# Editing a nanobody against a fungal phosphatase

The target is a protein-tyrosine phosphatase from Mucoromycotina, possibly a single domain of it, and the binder is a 120-residue nanobody.

Target sequence: MPGLPPLIPPFRFAAVEDNVFRGGFPKLRNLRFIKRLHLKTLLSLTPDPLPEEIQQFCNEQDITMIHLKVDKMKEDNIPLTYTRTIVAIQTIIDPTNLPIYIHCLDGSDVIGLVVGCLRKLEMWNTSSAMGEYLR

Starting design: QVQLVESGGGLVQPGGSLRLSCAASGFTFSSSYMSWVRQAPGEGFEWVSSIVSRGRTIDGDSAKGRFTTSRDDAKNTLYLQMSNLQPEDTGVYYCATSKVLTFDDDYASWGQGTQVTVSS

Predicted complex (target, then binder):
Amino acid sequence: MPGLPPLIPPFRFAAVEDNVFRGGFPKLRNLRFIKRLHLKTLLSLTPDPLPEEIQQFCNEQDITMIHLKVDKMKEDNIPLTYTRTIVAIQTIIDPTNLPIYIHCLDGSDVIGLVVGCLRKLEMWNTSSAMGEYLR
Amino acid sequence: QVQLVESGGGLVQPGGSLRLSCAASGFTFSSSYMSWVRQAPGEGFEWVSSIVSRGRTIDGDSAKGRFTTSRDDAKNTLYLQMSNLQPEDTGVYYCATSKVLTFDDDYASWGQGTQVTVSS
């Protein structure tokens, strides 16, 4: 459409599955793109909560902001505890939170761990071994 | 100054009901996320439920199906309606506020709590 700037996704933005999105820290330039996702929840795995301008956007769009504090990554050590990983997974699989955008600072290591855990759970849920165990 | 004052706790028998209230002052209540957090004797804090500024509730596992969280922005008051109470629900119930939802007991402000005891 003439007259509108292009939509700019957050750094390393990707769809994980229907209504589940991942990426880096959202910036003001990303907000037009994010609005089109029609998010119910924005899950931040970051040292600090979202800045006030992004919080204002979420409030205007009725997006629930969840912050799971994750210390800054030092070297190659991912600073995400087992308990916080479980909380993140439980948040993502709860359909009342969808559509959801899950993010960290750069959209890579912390989010990669969480998505990896989610996909392992999904593989277990579809296998005959998991089905027989959960019967 | 921010103040959160819980009330409505007490002694109930198993299966009973209580309604907790939290009177808030010193901040813009209508734009804040509000949470209930509890602490059983000798244990850490357990997040119970939250309600965002637009009234959406998010319930912890202990609250689902039994507890209802609500808010009255005109009265600056948060409520927790508890039903079918069991002995494991015994503890101190705290009201807390934040700008975003958190589960890490890293809330901006806390009340002093109200005691709930479920015993036959």

Residues are numbered sequentially along each chain, without an antibody numbering scheme. Every structure here is computed, as is every verdict on whether binding rises, falls or holds; nothing is measured.

The starting design lies along a target strand. In the binder's CDR3, L101 pairs backbone to backbone with target M65 and H67, flanked by nonpolar contacts from V100 and F103. Binder K99 and D104 form salt bridges with target E52 and R84. Y33 in CDR1 meets target M65, while R54 and R56 in CDR2 reach toward target D62 and T64, respectively.

Each round edits the best design so far, called the parent.

## 1. Y33->Q

Problem: Is Y33->Q, in CDR1, predicted to help or hurt?

Solution: It hurts predicted binding badly. Binder Y33 rests against target M65 and hydrogen-bonds to its backbone. With glutamine, no reliable pose emerges. Glutamine can make hydrogen bonds too, but it probably lacks the reach and flat surface this site needs.

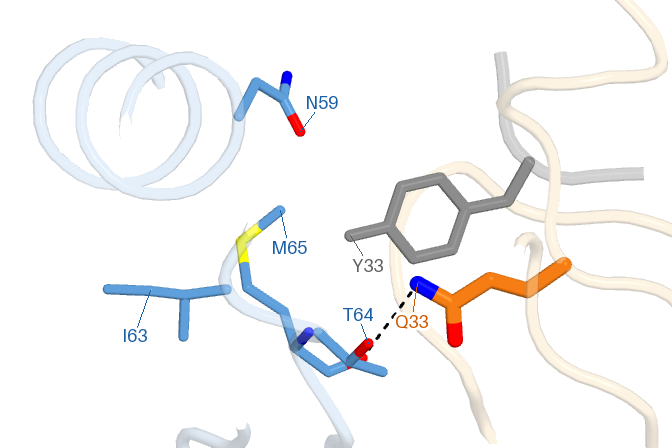
Y33->Q near target N59, I63, T64 and M65, with the old side chain gray, the new one orange and target residues blue. In every panel, a dashed line is a polar contact in that particular model; the text follows the consensus of the predictions, so the two can differ.

## 2. V52->A, R56->Y, T102->I, F103->P

Problem: Is this set of CDR2 and CDR3 edits expected to be beneficial, detrimental or neutral?

Solution: Strongly detrimental in the prediction. Binder V52 and T102 only graze the target, but R56 makes several hydrogen bonds, and F103 sits against target I66, L68 and V87. The variant has no dependable pose. Losing the arginine or the aromatic ring could matter, though the combination singles out neither.

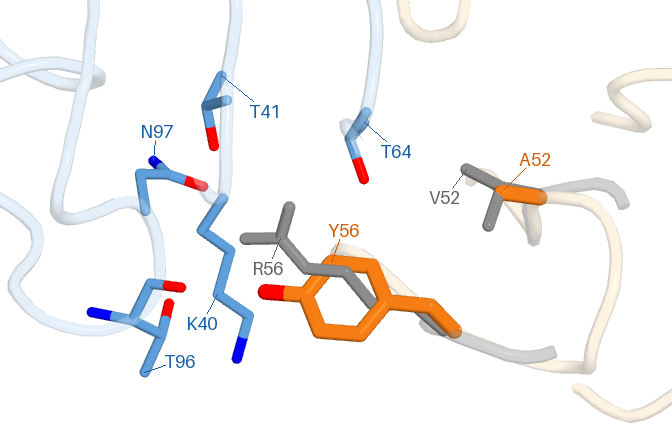
R56->Y and V52->A, laid onto the parent's pose, with target K40, T41, T64, T96 and N97.

## 3. R56->L

Problem: True or false: the R56->L variant is predicted to outperform the parent.

Solution: False, it is predicted to fall far behind. Binder R56 hydrogen-bonds to target T64, N97 and the backbone of T96, despite lying near the positive target K40. Leucine removes that like-charge pairing, but only brushes target D94, T96 and N97, and the pose shifts. Binder R54 leaves target D62 and bonds to T64, while binder D104 reaches target K69. The arginine's hydrogen bonds seem worth more than any repulsion costs.

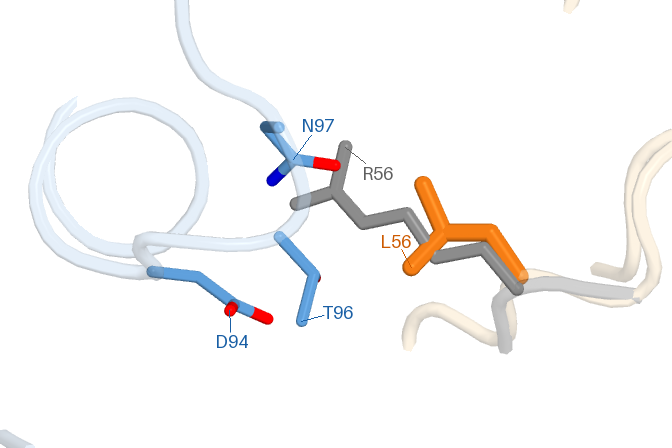
R56->L, with the parent laid onto the new pose, beside target D94, T96 and N97.

## 4. V52->P, V100->R, L101->V, T102->S

Problem: Should we expect these edits to help or hurt?

Solution: They hurt the prediction severely, leaving no trustworthy pose. In the parent, binder V100 nestles against target P49, Q55 and M65, and L101 pairs with the strand. A long, charged arginine may fit poorly at 100, and proline may distort CDR2, but the effects cannot be separated.

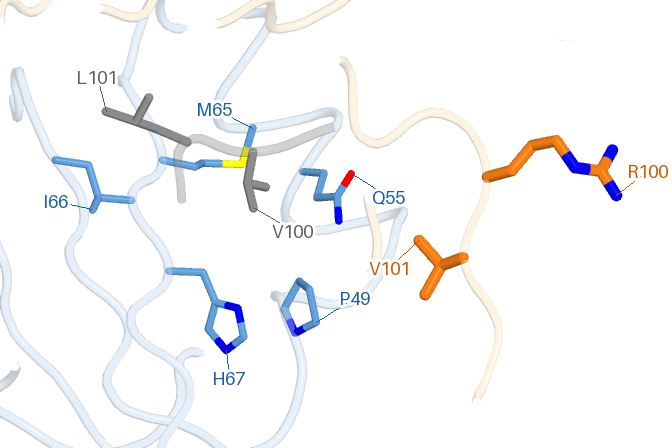
V100->R and L101->V, laid onto the parent's pose, with target P49, Q55, M65, I66 and H67.

## 5. Y33->F

Problem: Which label fits the computed effect of Y33->F: beneficial, detrimental or neutral?

Solution: Detrimental, with a large predicted loss and no convincing pose. Phenylalanine keeps the ring but lacks the hydroxyl that bonds to the backbone of target M65. Together with the glutamine result, this suggests the site needs both the ring and its polar tip.

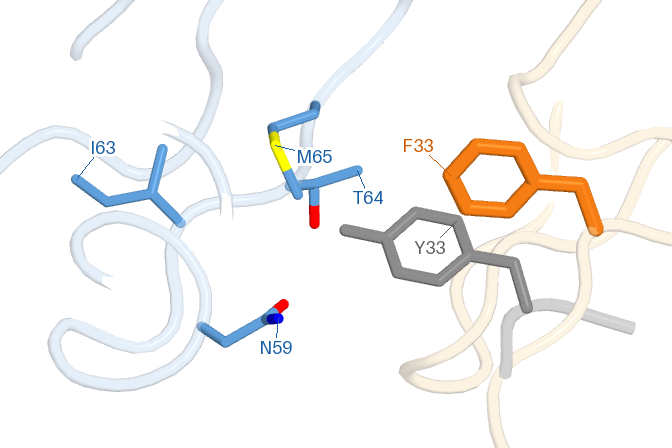
Y33->F near target N59, I63, T64 and M65.

## 6. S53->I, I58->L, L101->Y, T102->I

Problem: True or false: this variant would beat the parent in predicted binding.

Solution: False, it is predicted to do much worse, and it cannot be placed with confidence. Binder S53 and I58 have no stable target contact in the parent, whereas L101 lies against target I66 and T102 skims target H67. Extra bulk might disturb the strand pairing, but no single edit can be blamed.

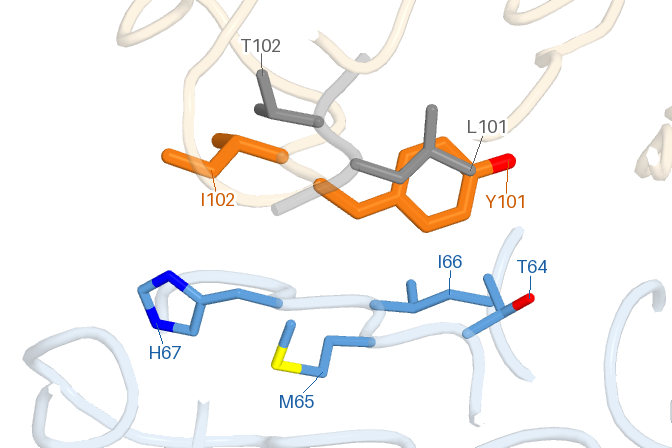
L101->Y and T102->I beside target T64, M65, I66 and H67.

## 7. V52->T

Problem: Does V52->T, in CDR2, help or hurt modelled binding?

Solution: It helps in the model. Binder V52 hardly reaches target T64, whereas threonine settles against it. The two side chains have similar shapes, so the hydroxyl may simply suit this polar neighborhood better, although no new hydrogen bond appears. T52 is carried forward.

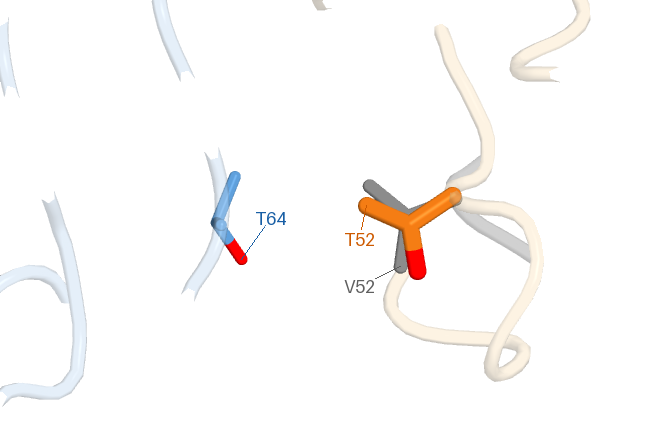
V52->T beside target T64.

## 8. F103->L

Problem: Is F103->L, in CDR3, predicted to be beneficial, detrimental or neutral?

Solution: Detrimental, by a wide predicted margin. Binder F103 spans target I66, L68 and V87, and leucine keeps only L68 and V87. Binder Y33 also stops packing against target M65. A new salt bridge from binder R54 to target D62 and a hydrogen bond from binder D61 to target Q90 do not compensate. This greasy patch apparently needs the broader side chain.

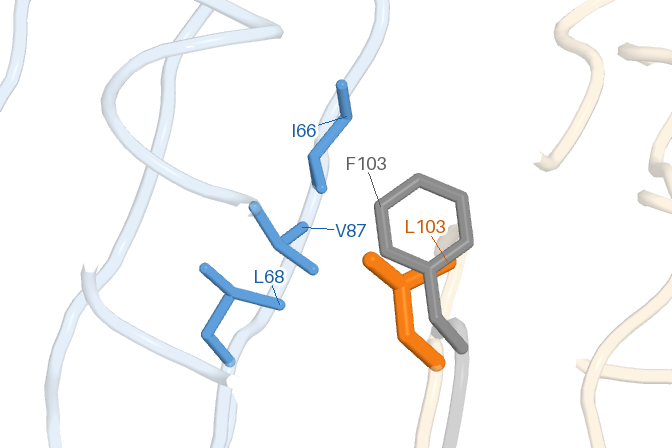
F103->L with target I66, L68 and V87.

## 9. R56->K

Problem: True or false: R56->K is expected to improve on the parent.

Solution: False, predicted binding drops. In this parent, binder R56 hydrogen-bonds to target T41, T64, N97 and the T96 backbone. Lysine keeps the charge but makes only glancing contact with them. What counts is probably arginine's flat guanidinium group, which can donate hydrogen bonds in several directions.

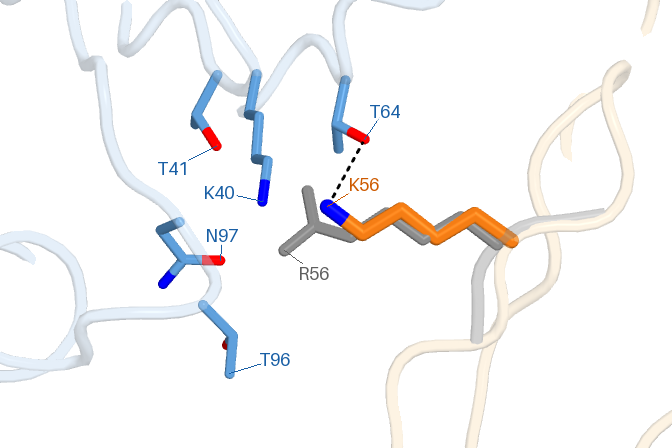
R56->K with target K40, T41, T64, T96 and N97.

## 10. T57->V, I58->V, L101->V, D105->L

Problem: Are these CDR2 and CDR3 edits predicted to help or hurt?

Solution: They help predicted binding. Binder V101 keeps leucine's backbone bonds to target M65 and H67 and its packing on I66. Positions 57 and 105 still have no lasting target contact, and 58 still just grazes target T64. Elsewhere, binder D104 gains contact with target K69, and binder V100 loses target Q55.

Valine favors strand geometry, which might help at 101, but the contacts don't explain the gain or assign credit. L101->V was also in round 4, so it evidently need not spoil the pose. All four edits join the parent.

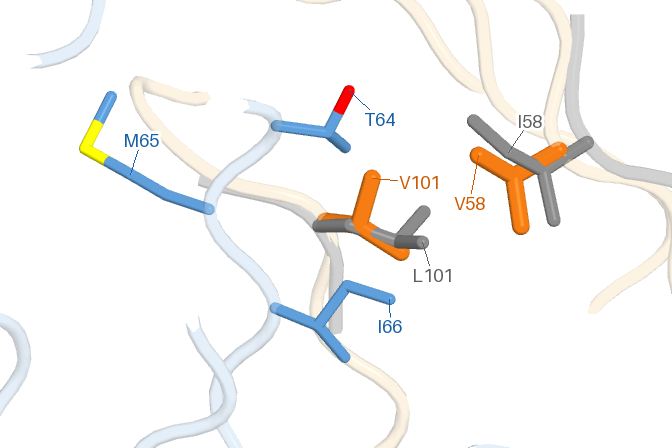
L101->V and I58->V beside target T64, M65 and I66.

## 11. V100->F

Problem: Choose a label for the predicted effect of V100->F: beneficial, detrimental or neutral.

Solution: Neutral, with predicted binding about level. The ring keeps valine's contacts with target P49 and M65 and adds Q55 and H67. Binder R56 gains a bond to the target K40 backbone, and binder K64 and K99 form salt bridges with target D94 and E52. However, binder F103 loses target I66, and binder D104 loses its bond to the target K69 backbone. Gains and losses seem to cancel, and V100 stays.

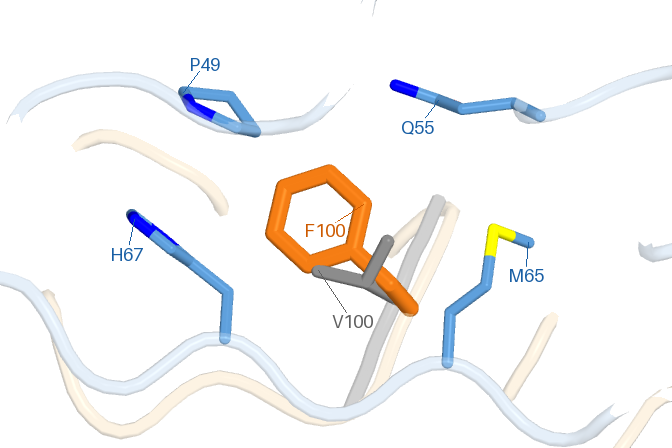
V100->F with target P49, Q55, M65 and H67.

## 12. Y33->F

Problem: True or false: on the current parent, Y33->F would raise predicted binding.

Solution: False, the predicted loss is again large, with no reliable pose. The improvements elsewhere apparently cannot replace the hydrogen bond between the binder's tyrosine and the backbone of target M65.

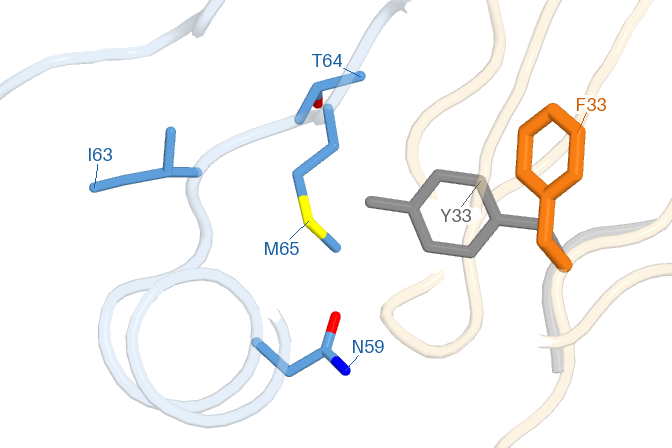
Y33->F, laid onto the parent's pose, with target N59, I63, T64 and M65.

## 13. R54->K

Problem: Is R54->K, in CDR2, expected to help or hurt?

Solution: Neither, as predicted binding is about the same. Binder R54 hydrogen-bonds to the backbones of target N59 and E60 and leans on D62. Lysine keeps only the D62 contact, so those bonds seem dispensable. A long positive side chain beside acidic residues may be enough. The parent keeps R54.

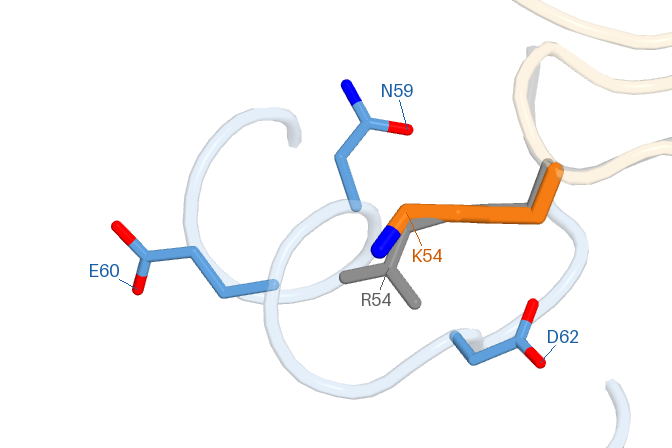
R54->K with target N59, E60 and D62.

## 14. V100->D

Problem: In the model, is V100->D beneficial, detrimental or neutral?

Solution: Heavily detrimental to predicted binding. Binder V100 sits on target P49 and M65, while the aspartate variant takes a different pose, with D100 forming a salt bridge to target K35. Since valine and phenylalanine both fit the original site, the likely trouble is placing a charge against its nonpolar surface.

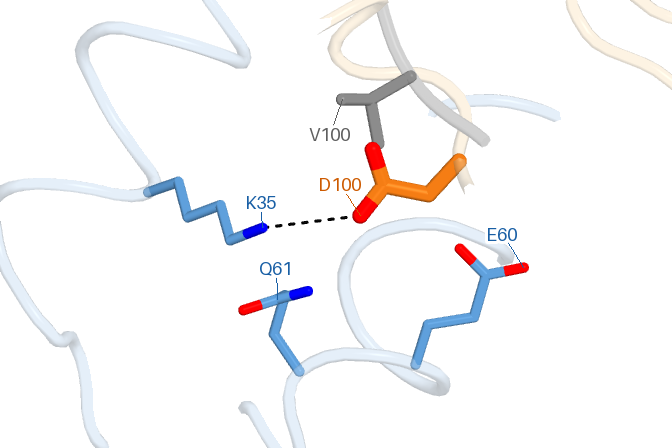
V100->D, with the parent laid onto the new pose, beside target K35, E60 and Q61.

## 15. S53->K

Problem: True or false: S53->K, in CDR2, is predicted to outdo the parent.

Solution: False, it is predicted to trail far behind. Serine only skims target N59, while lysine presses against it. The variant gains the same extra bonds from binder R56, K64 and K99 as in round 11. Yet binder Y33 loses its packing on target M65, and binder V100 loses target P49. The longer side chain may push these central contacts apart.

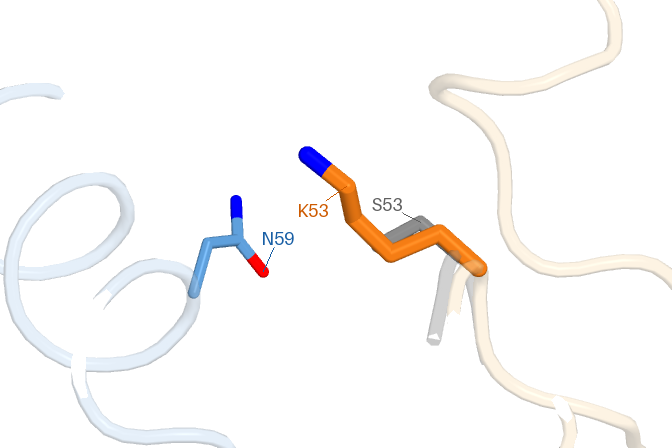
S53->K beside target N59.

## 16. R56->H

Problem: Does R56->H help or hurt computed binding?

Solution: It hurts in the prediction. Histidine still lies against target T64, but loses arginine's hydrogen bonds there and to target T41, T96 and N97. Like leucine and lysine, it seems to lack the necessary combination of length and multiple donors.

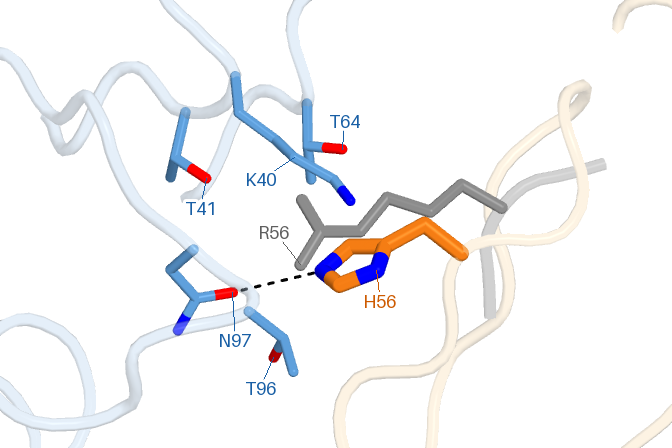
R56->H with target K40, T41, T64, T96 and N97.

## 17. A108->D

Problem: Would you label A108->D, in CDR3, beneficial, detrimental or neutral for predicted binding?

Solution: Beneficial, according to the prediction. Neither alanine nor aspartate makes steady contact with the target, and the only contact gained is binder K99 against target Q55. The aspartate might influence the loop's shape, but the contacts leave the gain largely unexplained. D108 is kept.

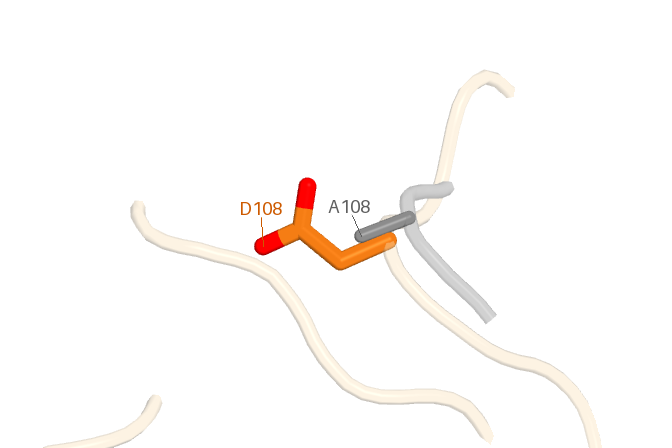
A108->D, with no target residue close enough to be drawn.

## The resulting design

The best design comes from round 17 and carries V52->T, T57->V, I58->V, L101->V, D105->L and A108->D. Its interface is modelled with confidence, and its predicted binding is far better than the starting design's.

Final sequence: QVQLVESGGGLVQPGGSLRLSCAASGFTFSSSYMSWVRQAPGEGFEWVSSITSRGRVVDGDSAKGRFTTSRDDAKNTLYLQMSNLQPEDTGVYYCATSKVVTFDLDYDSWGQGTQVTVSS

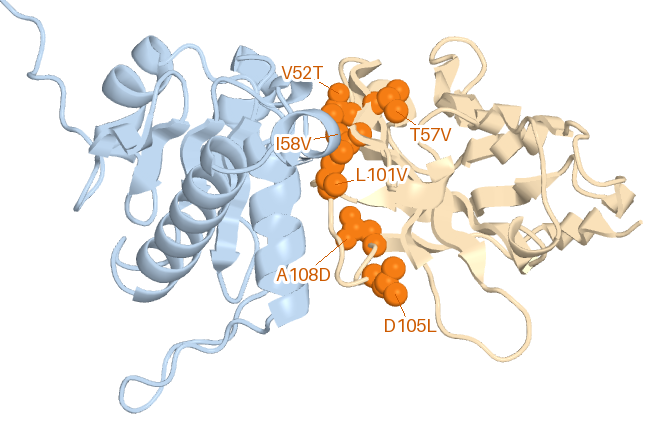
The whole final complex, with the target pale blue, the binder pale orange and side chains that differ from the start as orange spheres.

## What this target wants

The predictions favor a CDR3 that pairs with the target strand at M65 and H67 through binder position 101, where leucine and valine both serve. Beside it, they favor phenylalanine at 103 to cover target I66, L68 and V87, and a nonpolar residue at 100 against target P49 and M65. Binder D104 retains its salt bridge with target R84, though it is never edited.

Outside CDR3, they favor tyrosine at 33, hydroxyl included, and arginine at 56 for its hydrogen bonds to target T41, T64, T96 and N97. Threonine is preferred over valine at 52, and position 54 accepts arginine or lysine. Aspartate at 108 is favored without directly engaging the target.

The predictions argue against replacing Y33 or R56, shrinking F103, putting a charge at 100 or adding bulk at 53. New contacts elsewhere do not appear to repay the loss of packing around the target strand.